Engineer: An aspartate on a helix sits beside a hydrophobic patch on our target, a bacterial RelE/ParE family toxin from a type II toxin-antitoxin system.

The target sequence is: MTYSLRIKASAARELARVDKSQKMRLVLAVDRLTENPHRGQQLKGELTGLRRIRVGDYRVIYEIDAGRLVVLVIRVGHRREIYRR

The starting nanobody is: QVQLQESGGGLVQPGGSLRLSCAASGFTFSSYYMNWVRQAPGEGREWVSSIRPNGDITYYADSVKGRFTIARDNVKNTLYLLMDSLKSDDTAVYYCARSPVLVFPFLDLIDSWGQGTQVTVSS

This is the structural model for those sequences.
């Protein structure tokens, strides 16, 4: 079962600021979520309902809409930045 | 070495259809994402559609979803864009483009461009 991929505008802007080599790794990893979106770690607290994957020093936070078969990328950032408040 | 050559553009009335083709050579076609990007007069380049190396997953801009179909033939090394229900704001130069990964929403991940083919939708 294959999911469609959506990227929130703010996450797209976050991705745009990443250098090209890391951006390619991130985009490849995000694209692969359409095949197995549940492989990411479920998050807790204020981020309950969202999931995370790791790509080197970067993190991608996303949600799964299983009813619509959509993966929505919410945030992309360096591990030191993405968890700040 | 890398060559991408588009064809199939032309003048068509609103509501009409066109099929664009892009002949690829100089690289292992089946190893790359392929993309259609368009540029309307006086505007920046706009991503239209992408397709995975094996063709199993396709991606579309909201403005063309339901009207355009991207396809590839990895035996003939050819990329296609089938455009139906054409509107005046589809008028643009359409480029075939190669990338190692999905380029939506960033065009800077494209590493090779074709020369473009003009599509004009006018009554």
């Amino acid at each position: 079962m294959t999911y469609s991929l959506r990227i929130k505008a703010s996450a797209a802007r976050e991705l745009a600021r990443v250098d090209k080599s890391q951006k390619m790794r991130l985009v490849l990893a995000v694209d692969r979520l359409t095949e197995n979106p549940h492989r990411g770690q479920q998050l807790k607290g204020e981020l309950t309902g969202l999931r995370r994957i790791r790509v080197g020093d970067y993190r991608v936070i996303y949600e799964i809409d299983a009813g619509r078969l959509v993966v929505l990328v919410i945030r992309v950032g360096h591990r030191r930045e993405i968890y700040r408040r | 070495q890398v060559q991408l050559q588009e064809s199939g553009g032309g003048l068509v009335q609103p509501g009409g259809s066109l099929r664009l083709s892009c002949a690829a050579s100089g690289f292992t076609f089946s190893s790359y994402y392929m993309n259609w990007v368009r540029q309307a007069p006086g505007e920046g380049r706009e991503w239209v559609s992408s397709i995975r190396p094996n063709g199993d997953i396709t991606y579309y801009a909201d403005s063309v979803k339901g009207r355009f179909t991207i396809a590839r033939d990895n035996v003939k090394n050819t990329l296609y864009l089938l455009m139906d229900s054409l509107k005046s704001d589809d008028t643009a130069v359409y480029y075939c483009a190669r990338s190692p990964v999905l380029v939506f929403p960033f065009l800077d991940l494209i590493d090779s461009w074709g020369q473009g083919t003009q599509v004009t939708v006018s009554s």

Analyst: Every structure and binding verdict here is computed rather than measured. Numbering is sequential along each chain, with no antibody scheme. That aspartate is target D31, which hydrogen bonds with binder Y33, R52 and Y59. The binder's CDR3 loop covers the hydrophobic patch and reaches target K20 and K23.

Engineer: Tell me what V101->Y does to affinity.

Analyst: It sharply lowers predicted affinity. V101 in CDR3 rests against target M24, whereas the tyrosine variant has no reliable pose. The ring may be too large for the space.

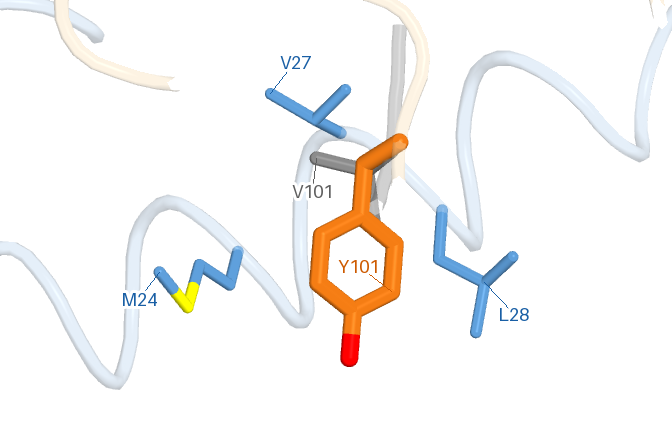
V101->Y near target M24, V27 and L28, with the old side chain gray, the new one orange and target residues blue. In every panel, a dashed line is a polar contact in that particular model; only those that persist from model to model count as bonds in the text.

Engineer: Is V101->I an upgrade or a downgrade?

Analyst: A predicted downgrade, though a milder one. Valine's contact with target M24 again gives way to an uncertain pose, suggesting that even one extra carbon is hard to fit.

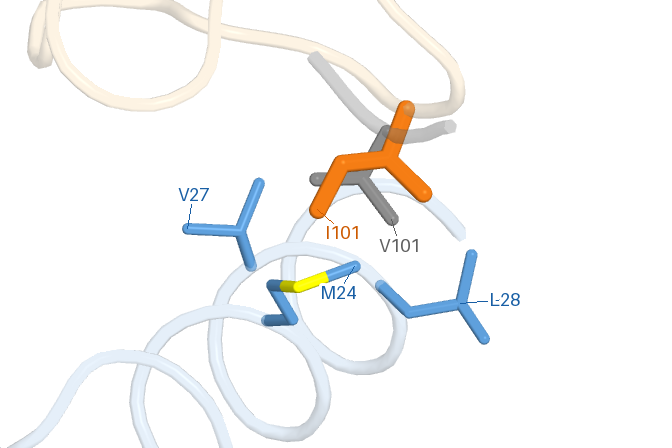
V101->I near target M24, V27 and L28.

Engineer: What's the binding verdict on D108->L?

Analyst: Unfavorable: much weaker predicted binding. D108 in CDR3 forms a salt bridge with target K23 and a backbone hydrogen bond to target K20. Leucine cannot pair charges, which may explain why no dependable pose emerges.

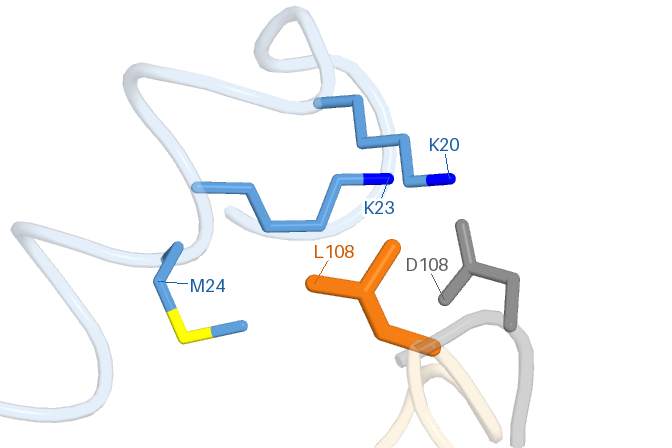
D108->L near target K20, K23 and M24.

Engineer: With V103->P, would you call the binder stronger or weaker?

Analyst: Stronger, as modelled, so this becomes the best design so far. Neither residue at this CDR3 position steadily touches the target, and binder V101 and F104 lose contact with target M24 and I7, respectively. The contacts don't explain the gain; proline may stiffen the loop.

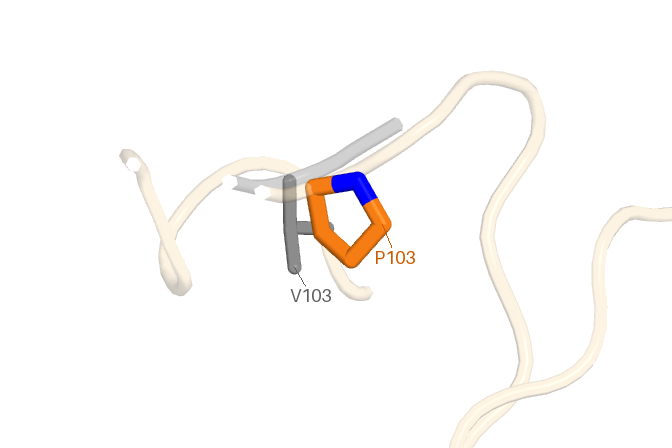
V103->P, with no target residue close enough to draw.

Engineer: Determine whether binding rises after R52->H.

Analyst: No, predicted binding falls. R52 in CDR2 forms salt bridges with target D31 and E35, and hydrogen bonds with target T34 and the D31 backbone. Histidine only grazes target T2 and T34. The pose shifts, and binder Y59 trades its bond to target D31 for one to the target's L5 backbone. Losing the positive charge near those acids probably hurts.

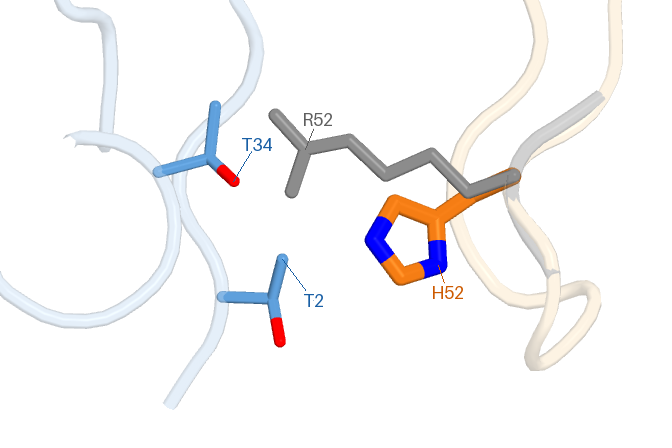
R52->H near target T2 and T34, with the old binder laid onto the new pose.

Engineer: How does binding shift, if at all, with Y33->K?

Analyst: It shifts far downward in the prediction. Y33 in CDR1 hydrogen bonds to target D31, and the lysine variant cannot be placed reliably. Lysine could in principle pair with an aspartate, so the ring's shape may matter here.

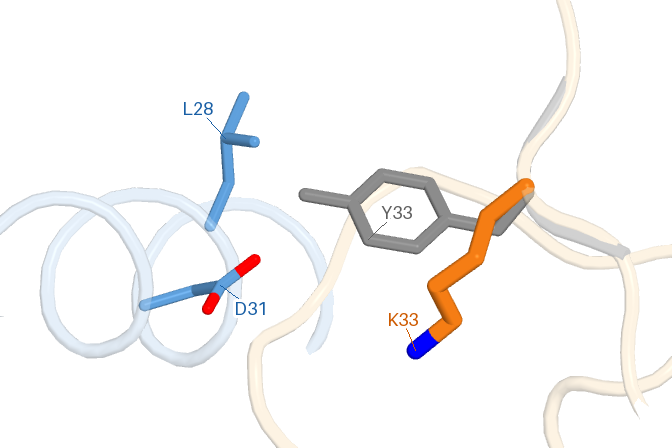
Y33->K near target L28 and D31, with the variant laid onto the earlier pose.

Engineer: What do R52->H and P100->R together do to affinity?

Analyst: They leave predicted affinity about unchanged, so neither is kept. H52 gives up the salt bridges and lies against target T2 as the pose shifts. In CDR3, position 100 trades target M24 for L28. Since R52->H alone is a loss, P100->R appears to compensate.

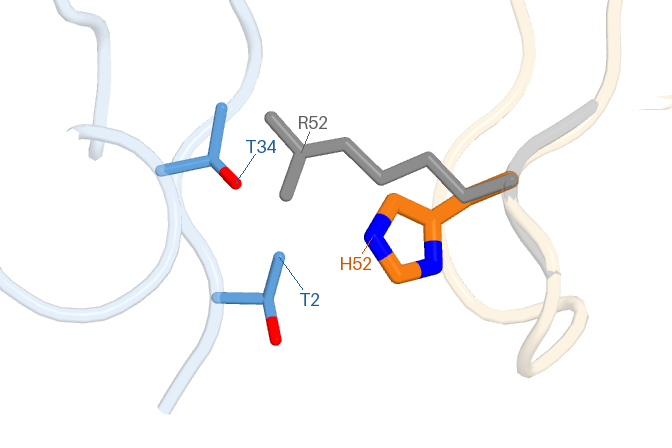
R52->H near target T2 and T34, with the old binder superimposed on the new pose.

Engineer: Is L102->N with L109->T an upgrade or a downgrade?

Analyst: A large predicted downgrade. In CDR3, L102 leans on target D31, and L109 on target K20 and K23. With polar replacements the pose is uncertain. Lost hydrophobic packing is plausible, but neither edit can be singled out.

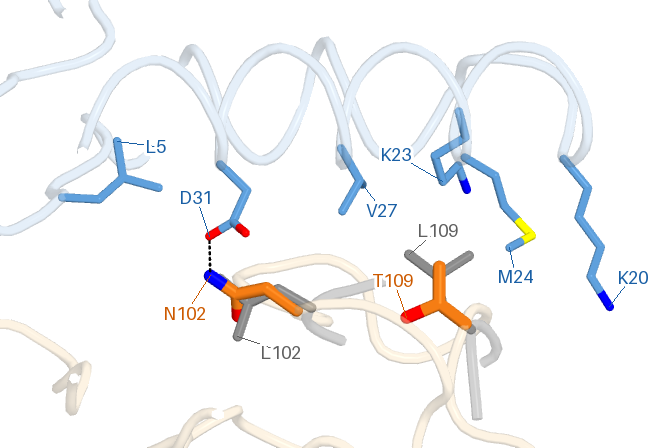
L102->N and L109->T near target L5, K20, K23, M24, V27 and D31.

Engineer: What's the verdict on P100->E?

Analyst: Unfavorable: far weaker computed binding. Proline sits against target M24, while glutamate yields no trustworthy pose. Arginine is tolerated here, so the trouble may be negative charge facing a helix that carries target D31 and E35.

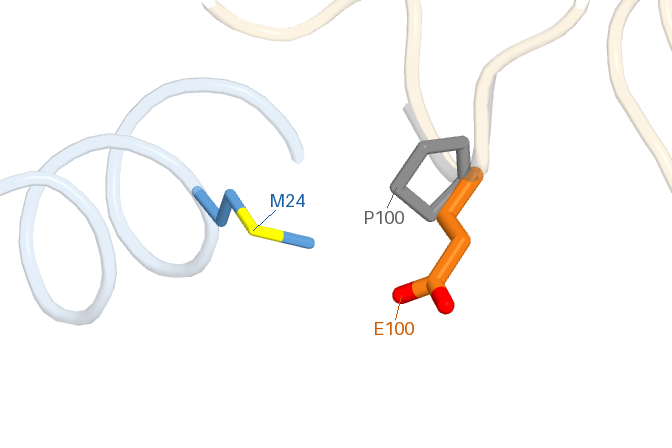
P100->E near target M24.

Engineer: Would P53->R with N54->G make a stronger or weaker binder?

Analyst: Stronger by prediction, and both are carried forward. Neither original CDR2 residue steadily contacts the target. R53 now forms a salt bridge with target D31, while binder R52 loses its bridges and binder I57 and Y59 settle against target S4. G54 has no steady contact but might help the loop turn; the credit cannot be divided.

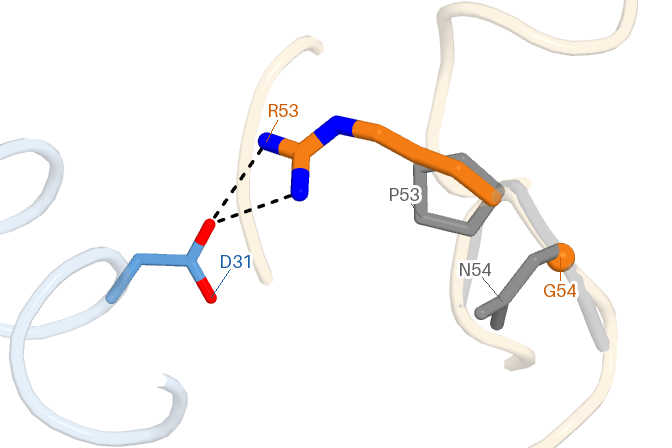
P53->R and N54->G near target D31, with the old binder laid onto the new pose.

Engineer: Determine whether binding rises after R52->H and P100->R on this background.

Analyst: Yes, predicted binding rises, and both join the best design so far. Position 52 trades hydrogen bonds to target Y3 and T34 for glancing contacts, and position 100 again moves from target M24 to L28. Binder R53 gains a salt bridge with target E35. With R53 serving the acids, R52 is probably easier to spare.

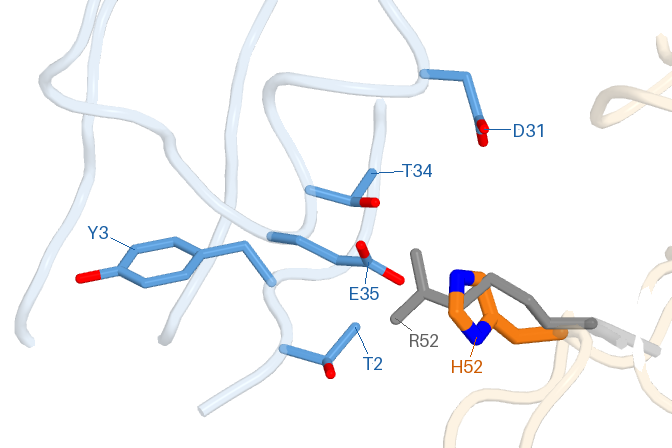
R52->H near target T2, Y3, D31, T34 and E35.

Engineer: How does binding shift with R100->S?

Analyst: Steeply downward, as modelled. Arginine lies against target L28, whereas serine only brushes target L28 and D31. The loss of reach, positive charge or both may be responsible.

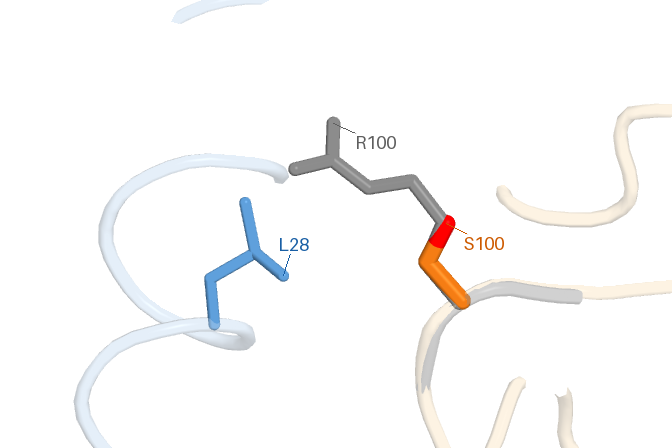
R100->S near target L28.

Engineer: Tell me what F106->Y with D108->K does to affinity.

Analyst: It greatly lowers expected affinity. F106 in CDR3 nestles among target A12, L15, A16 and K23, and binder D108 pairs with that lysine. The variant has no reliable pose. A hydroxyl in a hydrophobic spot could hurt, as could a lysine facing lysines.

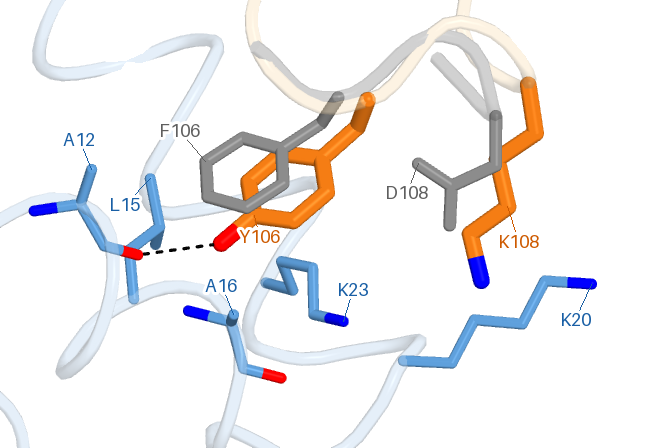
F106->Y and D108->K near target A12, L15, A16, K20 and K23.

Engineer: Is P105->E an upgrade or a downgrade?

Analyst: A predicted upgrade, and it is kept. P105 in CDR3 only skims target I7 and A12, and glutamate has no steady contact. However, binder L102 and F104 gain contact with target L5, and F104 also with target I7. Perhaps the loop seats better, outweighing the lost bridge from R53 to target E35 and backbone bond from D108 to target K20.

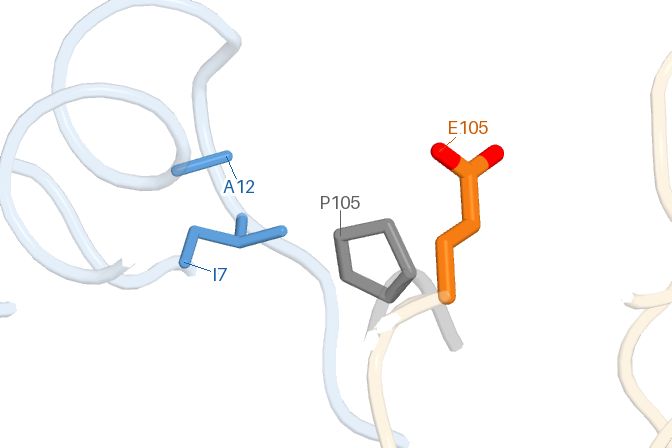
P105->E near target I7 and A12.

Engineer: What's the binding verdict on R100->K?

Analyst: Indifferent: no real predicted change, so arginine stays. Lysine gives up the packing against target L28 and just grazes target D31. Given serine's result, a long, positive side chain seems more important than that particular contact.

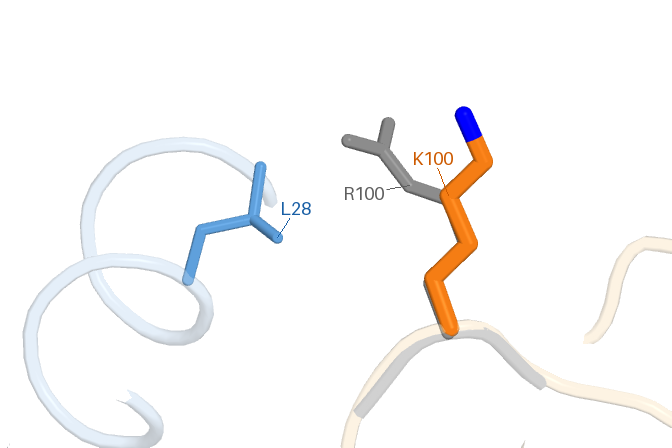
R100->K near target L28.

Engineer: With V101->M, would you call the result stronger or weaker?

Analyst: Much weaker, according to the prediction. V101 now fits against target V27 and L28, and methionine leaves the pose unresolved. As with tyrosine and isoleucine, size is the likely problem, despite methionine's flexibility.

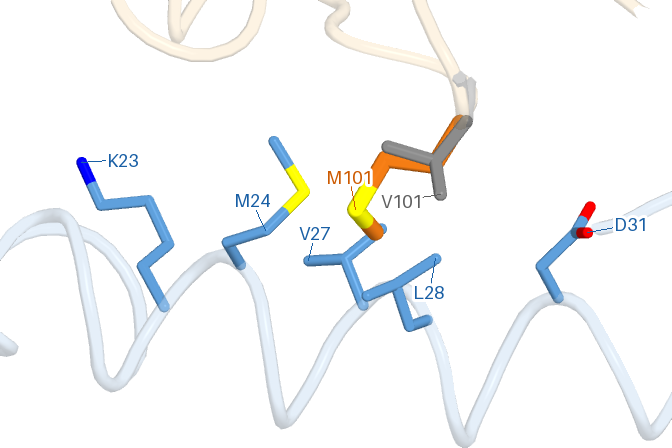
V101->M near target K23, M24, V27, L28 and D31, with the variant laid onto the earlier pose.

Engineer: Does binding rise after D56->Q and L109->V?

Analyst: No, computed binding falls sharply. D56 in CDR2 hardly reaches target T2, while L109 covers target K23, M24 and V27. The variant cannot be placed with confidence. Shortening the leucine is a plausible cause, but the edits aren't separated.

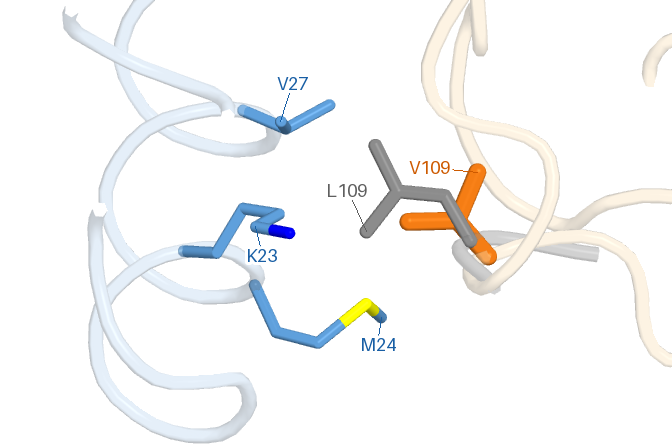
L109->V near target K23, M24 and V27.

Engineer: How does binding shift with V101->W and L109->Y?

Analyst: Far downward in the prediction. Both original side chains meet the target helix around V27, and the aromatic pair gives no dependable pose. Crowding at either position could explain it.

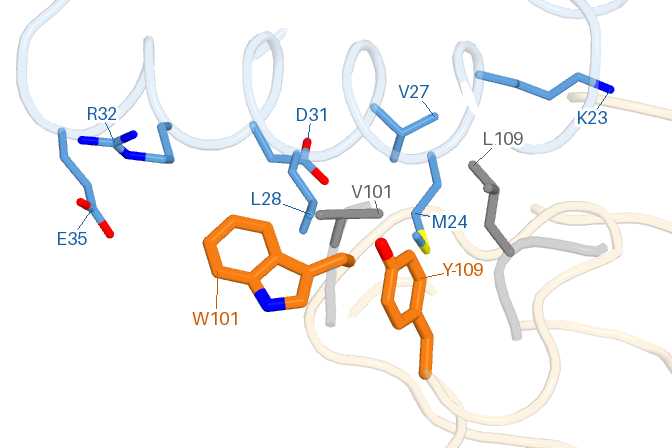
V101->W and L109->Y near target K23, M24, V27, L28, D31, R32 and E35.

Engineer: Tell me what H52->R with F106->L does to affinity.

Analyst: It lowers predicted affinity. Arginine replaces histidine's faint contacts with packing against target T2 and a hydrogen bond to target T34. L106 keeps target L15, A16 and K23 but loses A12. Leucine may fill that surface less well, though either edit could be responsible.

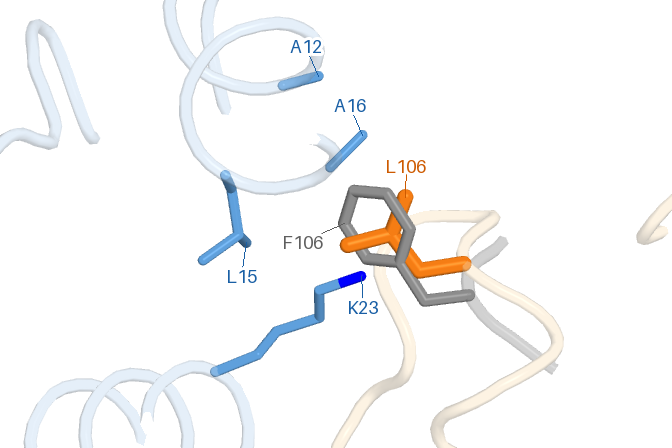
F106->L near target A12, L15, A16 and K23.

Engineer: Which design is best overall?

Analyst: The one carrying R52->H, P53->R, N54->G, P100->R, V103->P and P105->E. It is predicted to bind far better than the start, with a confidently modelled interface.

Its sequence is: QVQLQESGGGLVQPGGSLRLSCAASGFTFSSYYMNWVRQAPGEGREWVSSIHRGGDITYYADSVKGRFTIARDNVKNTLYLLMDSLKSDDTAVYYCARSRVLPFEFLDLIDSWGQGTQVTVSS

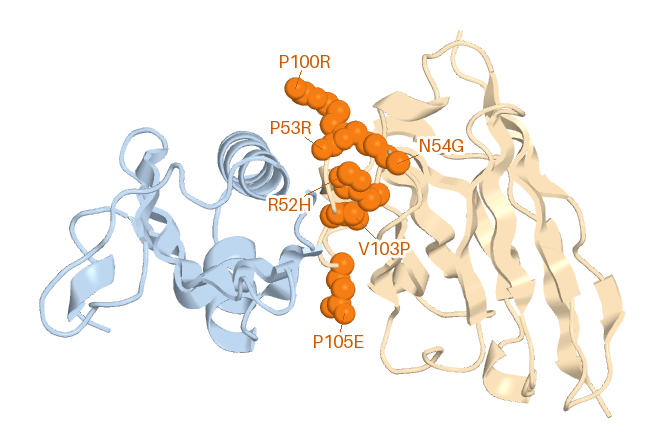
The whole final complex, with the target pale blue, the binder pale orange and side chains that differ from the start as orange spheres.

Engineer: What does this target want from a binder?

Analyst: The predictions favor matched charges on either side of a closely fitted hydrophobic center. On one side, binder Y33 and R53 meet target D31, while binder I57 and Y59 lie along the target's strand around S4. On the other, binder D108 pairs with target K23. Between them, binder V101 and L109 cover the target helix around V27, L102 and F104 meet target L5, and F106 sets its ring against target A12, L15 and A16.

They also favor arginine or lysine at binder position 100, along with P103 and E105, which may act through loop shape. Binder H52 and G54 improve the design only as parts of paired edits in these variants. The predictions argue against enlarging binder V101, putting serine or glutamate at 100, replacing Y33 with lysine, removing the acid at 108, or dropping R52 without adding a positive charge elsewhere. Binder L102, F106 and L109 look worth keeping too, though that evidence comes only from combined edits.